# Design review: an antibody Fv against NAD kinase

The target is NAD kinase (nadK) from Syntrophomonas wolfei subsp. wolfei.

Target sequence: MKIILVNNRFKENTEKKAQEIAGQLSALNVEVIIDNGLDEPYAGTVDFIMVLGGDGTMLRAARRYGQRAIPVLGVNMGTVGFLSNIEINELAEYLPLILREEYSLEARMMLEVAVFQQQSLLTRVFCLNELLLRSNSPRMLSFALEISGQKLEPYRGDGLIVSTTTGSTAYSLSAGGPIADPQLDAFIVTPVASHIINKRPLVVSPEREISLHLLEEREAIIGIDGQIKMDFGAENRVLIKRAPHPLLMVNLKAKPFFTSIDRSLQRQ

Starting Fv, numbered sequentially along each chain: VH: QVQLVESGGGVVQPGRSLRLSCTASGFTFSSYGVHWVRQAPGKGLEWVAAIYYEGSNKYYAESVKGRFTISRDNSKNILFLQMDSLRLEDTAVYYCAKDRIYYSKSFYGMDVWGQGTLVTFSS VL: DIQMTQSPSSVSASVGDRVTITCRASQGIKSWLAWYQQKPGKAPKLLIYAASSLQSGVPSRFSGSGSGSDFTLTISSLQPEDFATYYCQQDNYRPLTFGGGTKVEHK

Co-folded model of the target and the binder:
């Protein structure tokens, strides 16, 4: 059995804990690849991914490995989040079940995001939470939203969020979008400080194709999962689809989603 | 230089066929939707047809549906309009035009036009 | 099909005049309207897209406004090169449709 162990080397104690867990797994004849973010994603065949950390570390793991149809387990290291299933102090209890593959999987929709400069592809990324388009100046944006070839009224304002249902509790929520059950597949399109009175958040079929482009020369930014940032201008377009594969999240322990909503509301 | 050049216009008899061509240069033809627009002598502009950048979706004005066929050869940068069952009311200058937005499933304005090619009839 | 009605059909104006051309759609087209200029014997030229966005290289004396069904092209101070015919076109619905045109001619 071969496992990728994902941590964030910039978080206290995660690197030390990752080495400890790798030692425990090696003693059980499990081959362990550590991904701490420094190197390219491991390209070889693996059976399982274990993420040590909070939601941010899970987002990076999802971007790196989410399209490979590998089970991914979130292991919480003390920070409350939406994407962990078990606590680090429970790992020894659940490890036999992991090794015997005695767990269930929950599929979480991802976005496929392609950003172009003119006709050239600059990047293609897969993300778990959202794409953000926002102004990078005091001036508001004017931009077009196309959904499966259908043009909505042009947007004017600070920007727009296109999120998954998993991302509905992230930036989309702060911008006024609905909380969605992450078991649903959908896009959630949430305006950011719109100057168009009747612009409401939209819930859109995952079979749709979404595109954005600016209608005027302005400095803007595309943000991906709050962790990747790139400049965006009048020569750029972004195309968004449902990613070919969902993130396969491991369930070892029942974790009621609707109880976690209370923690999100407390942060407001 | 971004350019579109139409050809294949001429004098025909009603009921016959013509094939118009539009050759593109100076831009990535395969990334853009393209249109045919016509203008009868002394009259206004009439949109005729459009084709998606990959060639999969085609749209026609009601006046030409079933008689005209738009197509493209992205390897040669050529747009075509096959005009069958020609009628006297098809007399016009035919323009090809590029849509302004690449990789789009919609239309956002025609930013580059050809010079046009004239189609007329003999009796 | 969406009918686009332009008015006036022609206008006589002098250099320096403010010229206003209107365009009405038979049903709402949001802000998805373009304006084109055409001189005799020449192909049309895009001036305005998305009701109010100025095409690159078009002088700032041209402006567009409106949404829904009613749209306006304004030339703030007419220049000699602006004597031409102007067409609106909706691109919200297929088929795309043009207005009948407005000829701006020397007084």

All structures and binding effects described here are computed predictions, not measurements.

## The heavy-chain CDR-H3 loop and its neighbours

Trial 1 makes heavy-chain F107W+Y108E. The backbone of F107 hydrogen-bonds to target K151, while Y108 hydrogen-bonds to target E146 and rests against target K151 and H213. Swap in this pair and the binder is predicted to bind much like the starting design, which remains the incumbent.

Heavy-chain W107 keeps the backbone bond, which needs no particular side chain. Heavy-chain E108 brings a negative charge close to target E146 but gains a hydrogen bond to target H213, and these effects may offset each other.

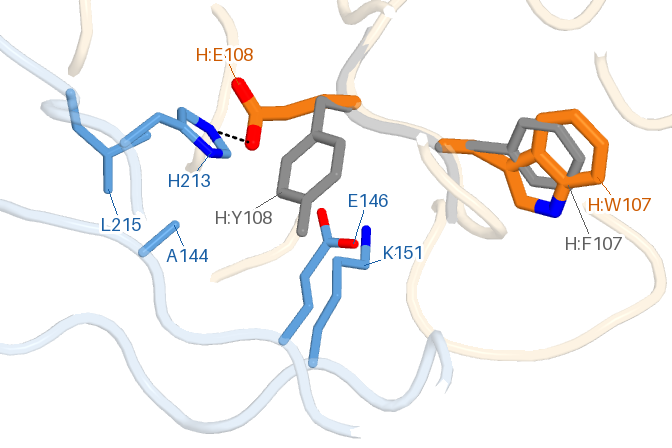
Heavy-chain F107W+Y108E near target E146, K151 and H213, with old side chains gray, new ones orange and target residues blue. Dashes in these pictures mark polar contacts in a single prediction; the text goes by what most predictions agree on, which may be fewer bonds.

Trial 2 makes heavy-chain Y52S+S104H. Y52 has no steady contact with the target, and S104 hydrogen-bonds to target E146. Following these changes, the modelled complex is probably less stable, and the incumbent stays.

Heavy-chain H104 lies against target E146, S211, H213 and R237, hydrogen-bonding to H213 instead of E146. Meanwhile, heavy-chain Y102 loses its hydrogen bonds with target R237. The larger ring may crowd the loop, although its effect is not isolated.

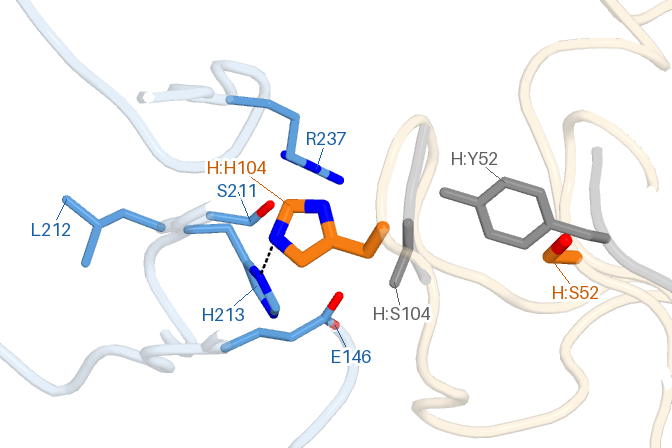
Heavy-chain Y52S+S104H, with target E146, S211, H213 and R237.

Trial 3 makes heavy-chain Y52S+Y53D in CDR-H2, where neither tyrosine steadily touches the target. The pair has essentially no effect on predicted binding and is not kept. Neither replacement makes a steady contact either. The salt bridge between heavy-chain K105 and target E209 disappears, which suggests that it contributes little.

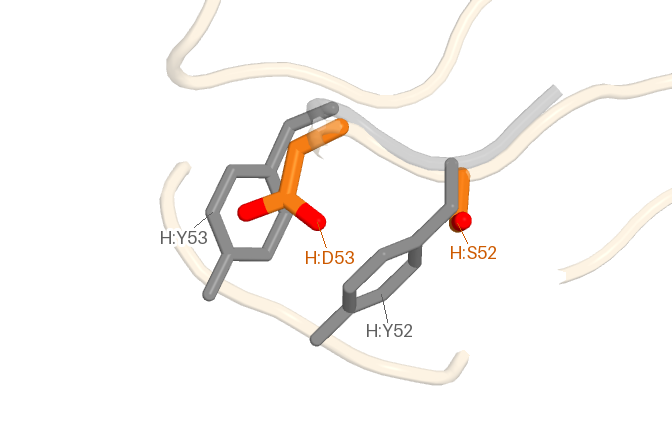
Heavy-chain Y52S+Y53D, with no target residue near enough to draw.

Trial 4 makes heavy-chain Y52S+Y103F. Y52 has no lasting target partner, whereas Y103 sits against target F116 and Q119 and hydrogen-bonds to the latter's backbone. The model suggests that this pair leaves affinity higher than before, and it becomes the incumbent.

Heavy-chain F103 keeps the packing without the hydrogen bond, and heavy-chain S52 stays out of contact. Light-chain R94 gains a hydrogen bond to the backbone of target G149. That bond may help, but the contacts do not reveal which change is responsible.

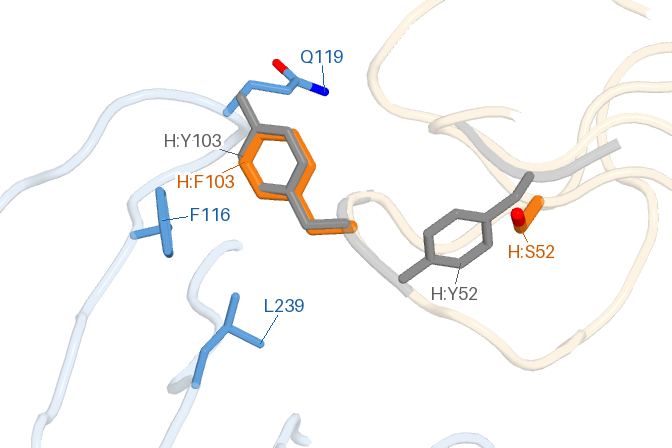
Heavy-chain Y52S+Y103F, with target F116, Q119 and L239.

Trial 5 makes heavy-chain G33W+F103Y. G33 makes no steady target contact, and F103 leans on target F116 and Q119. Of note, this combination greatly weakens predicted affinity, so it is dropped.

Heavy-chain W33 finds no steady partner, while adjacent Y32 loses its hold on target Q119. Heavy-chain Y103 leaves target F116 and lies against target Q118 and Q119. Since tyrosine fits here in the starting design, the likelier cause is tryptophan's bulk displacing the surrounding loops.

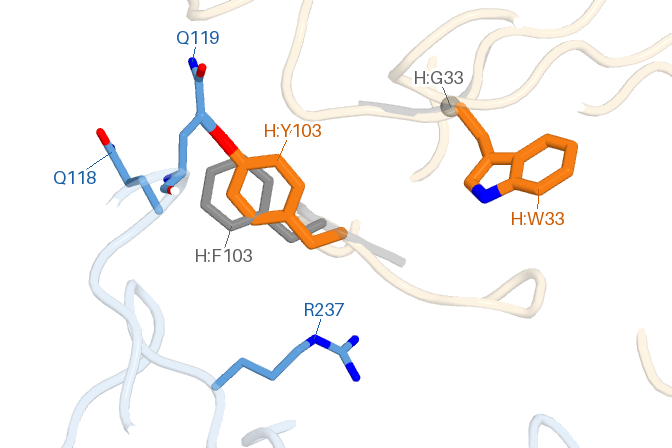
Heavy-chain G33W+F103Y near target Q118, Q119 and R237, with the old binder overlaid on the new pose.

## The heavy chain around target E146 and K151

Trial 6 makes heavy-chain F103Y+S106A+Y108F. F103 touches target F116 and Q119, and S106 touches target E146, G149 and K151. Heavy-chain Y108 hydrogen-bonds to target E146 and lies along target K151 and H213. As for these changes, computed binding is about the same, and the incumbent stands.

Heavy-chain Y103 regains its bond to the backbone of target Q119, and heavy-chain A106 still fits against target G149 and K151. Heavy-chain F108 packs against target E146, K151 and H213. The hydroxyls at heavy-chain 106 and 108 therefore appear dispensable in this combination.

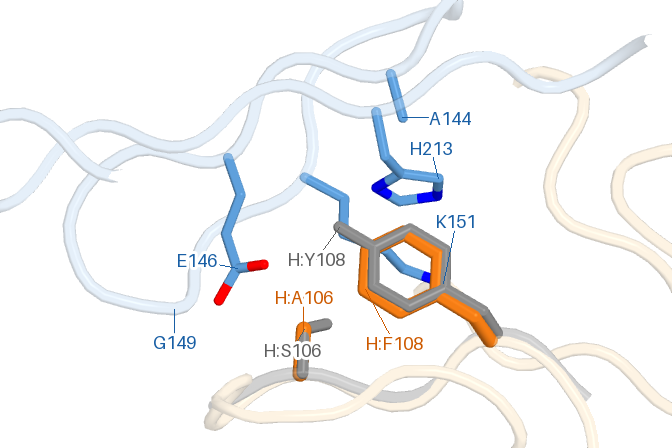
Heavy-chain S106A+Y108F, with target E146, G149, K151 and H213.

Trial 7 makes heavy-chain F103Y+S106E, again replacing the ring on target F116 and Q119 and the serine beside target E146, G149 and K151. Swap these in and the Fv ends up a far weaker binder in the model, so neither is kept.

Heavy-chain E106 touches target Q150 and K151, bonding to the latter's backbone, but no longer meets target E146 or G149. Heavy-chain Y102 and Y103 both lose target F116. A longer, negative side chain beside the target's glutamate plausibly pushes the loop out of place.

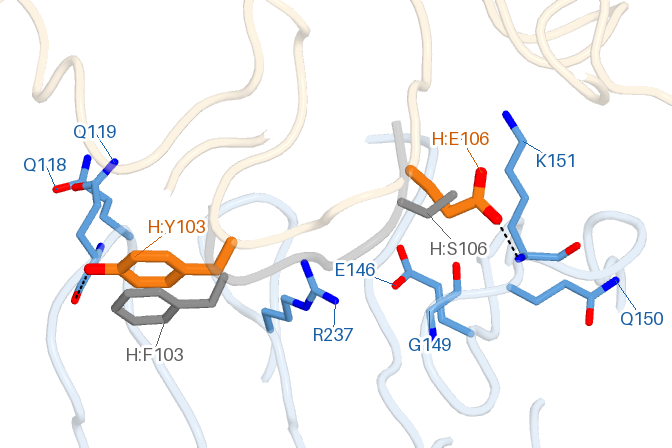
Heavy-chain F103Y+S106E, with target Q119, E146, Q150, K151 and R237.

## Light-chain CDR-L2 and the heavy-chain loops

Trial 8 combines heavy-chain F103Y+S106A+F107H with light-chain S53H. In the heavy chain, F103 contacts target F116 and Q119, S106 contacts target E146, G149 and K151, and the F107 backbone bonds to target K151. Light-chain S53 hydrogen-bonds to the backbone of target L215. Following these changes, the predicted complex is slightly more stable, and all four enter the incumbent.

Light-chain H53 hydrogen-bonds to target S142 and rests on target L215 and E216. Heavy-chain Y103 adds hydrogen bonds with target Q119 and R237, while heavy-chain A106 and H107 both stay in touch with target K151. The light-chain histidine's longer reach may help, but no single change can take the credit.

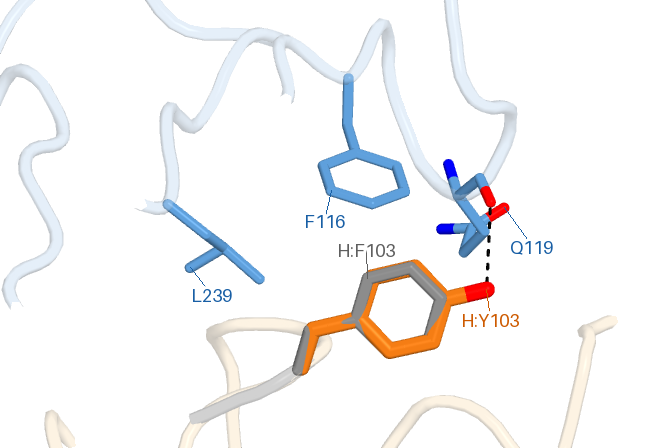
Heavy-chain F103Y, with target F116, Q119 and L239.

Trial 9 combines heavy-chain Y32F with light-chain H53F+Y93N. Heavy-chain Y32 both touches and hydrogen-bonds to target Q119. Light-chain H53 engages target S142, L215 and E216, while light-chain Y93 has no steady contact. The combination sharply weakens predicted binding and is set aside.

The model cannot place this Fv reliably, so its new contacts are unknown. Phenylalanine cannot form histidine's hydrogen bond to target S142, which is one possible cause among three simultaneous changes.

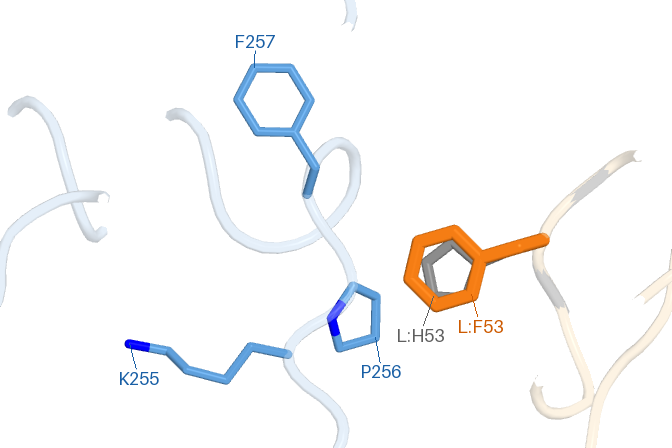
Light-chain H53F with target K255, P256 and F257, the old binder overlaid on the new pose.

Trial 10 makes heavy-chain Y53S+H107F. This Y53 has no steady target partner, and H107 bonds through its backbone to target K151. The model suggests that the pair leaves affinity about where it was, so the incumbent is unchanged.

Heavy-chain S53 remains out of contact, heavy-chain F107 preserves the backbone bond, and light-chain R94 recovers a bond to target G149 lost in trial 8. Either ring seems acceptable at heavy-chain 107.

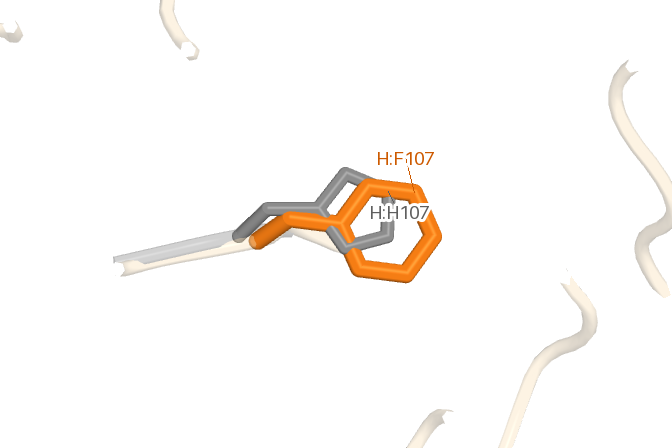
Heavy-chain H107F, with no target residue within drawing range.

Trial 11 makes heavy-chain D99E+H107F. D99 does not steadily touch the target, and H107 has its backbone bond to target K151. Of note, this pair probably weakens computed affinity, and it is not carried forward.

Heavy-chain E99 also lacks a steady contact, and heavy-chain F107 keeps the bond. Trial 10 makes D99E the likelier culprit, perhaps because extra length disturbs the base of the loop, but the contacts offer no clear explanation.

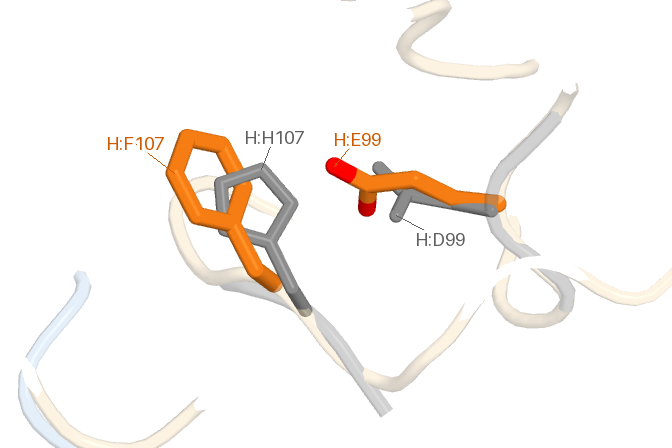
Heavy-chain D99E+H107F, with no target residue close enough to show.

Trial 12 combines heavy-chain G33N with light-chain H53F. The glycine has no steady target contact, while the histidine bonds to target S142 and touches target L215 and E216. As for this pair, predicted binding suffers badly, and the incumbent stays.

Again, no dependable binding arrangement emerges. Trials 9 and 12 share light-chain H53F, which casts suspicion on it. However, trials 5 and 12 both replace heavy-chain G33, so either change could be harmful.

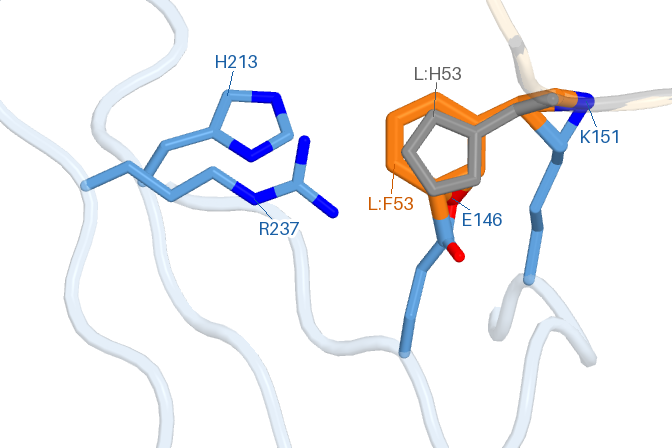
Light-chain H53F with target E146, K151, H213 and R237, the old binder overlaid on the new pose.

## Heavy-chain contacts with target Q119 and E146

Trial 13 makes heavy-chain Y32F+K105H+H107F. Y32 packs against and hydrogen-bonds to target Q119, K105 now only grazes target E146, and the H107 backbone bonds to target K151. Swap in all three and the Fv is predicted to be a stronger binder, making it the incumbent.

Heavy-chain F32 keeps the packing without the hydrogen bond. The heavy-chain H105 backbone bonds to target E146, and heavy-chain F107 holds target K151 as before. Heavy-chain A106 and light-chain R94 both pick up target G149. Because H107F brings no evident gain in trials 10 and 11, the other changes probably matter, possibly by seating the loops better.

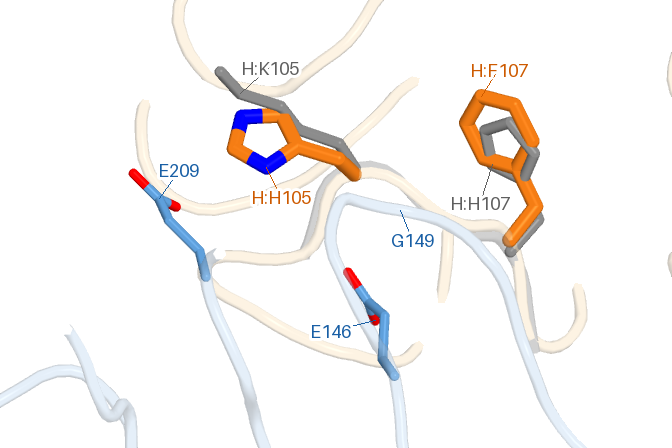
Heavy-chain K105H+H107F, with target E146, G149 and E209.

Trial 14 makes heavy-chain F32Y+H105K+F107I. F32 rests on target Q119, and the H105 and F107 backbones bond to target E146 and K151 respectively. Following these changes, the modelled complex is less stable, and none is kept.

Heavy-chain Y32 regains its hydrogen bond and heavy-chain I107 keeps the backbone bond, but heavy-chain K105 merely brushes target E146 and G149. Light-chain K30 loses its bond to target K151. Undoing two of the previous changes may explain the decline, though the branched isoleucine could contribute.

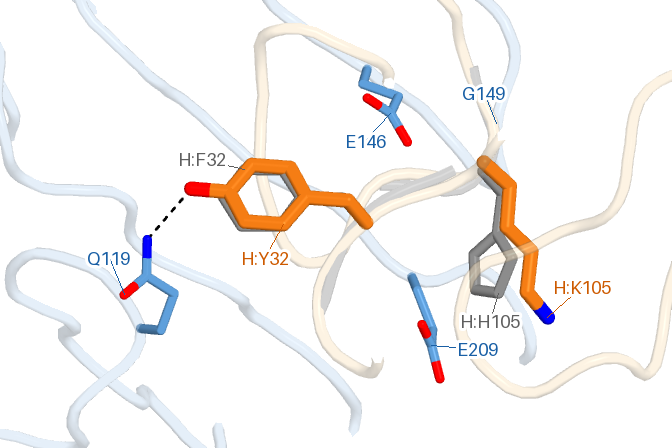
Heavy-chain F32Y+H105K, with target Q119, E146, G149 and E209.

## The whole interface

The best design comes from trial 13 and is predicted to bind far better than the start, with a confidently modelled interface. It carries heavy-chain Y32F+Y52S+K105H+S106A and light-chain S53H.

Final sequence: VH: QVQLVESGGGVVQPGRSLRLSCTASGFTFSSFGVHWVRQAPGKGLEWVAAISYEGSNKYYAESVKGRFTISRDNSKNILFLQMDSLRLEDTAVYYCAKDRIYYSHAFYGMDVWGQGTLVTFSS VL: DIQMTQSPSSVSASVGDRVTITCRASQGIKSWLAWYQQKPGKAPKLLIYAASHLQSGVPSRFSGSGSGSDFTLTISSLQPEDFATYYCQQDNYRPLTFGGGTKVEHK

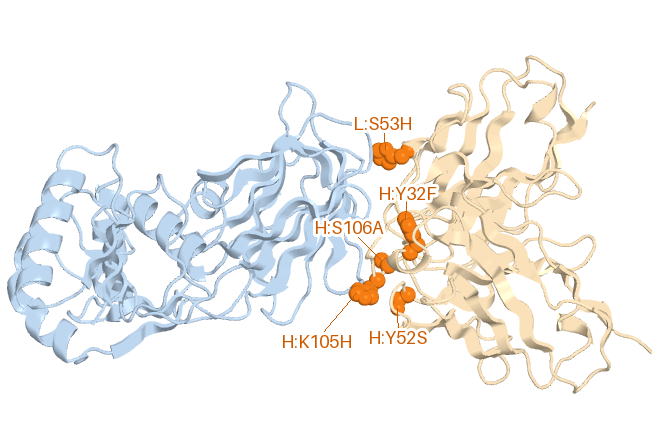
The whole final complex, with the target pale blue, the binder pale orange and side chains that differ from the start as orange spheres.

The predictions favor an interface built around CDR-H3. Heavy-chain Y102 and an aromatic residue at 103 cover target F116 and Q119, while heavy-chain I101 meets target H213 and R237. Near target E146, the favored heavy-chain pattern is serine at 104, histidine at 105 and alanine or serine at 106, with that histidine tested only alongside heavy-chain F32. Heavy-chain 107 accepts several aromatic rings, and 108 is tolerant, even of glutamate.

In the light chain, K30, S31, W32 and D91 hold target K151 through P154, though no trial varies them. The predictions favor keeping a polar ring, histidine, at light-chain 53 beside target S142 and L215.

They argue against replacing heavy-chain G33, placing glutamate at heavy-chain 106 or using phenylalanine at light-chain 53, and more tentatively against enlarging heavy-chain D99 or S104. Each of these cautions is inferred from changes made in combination.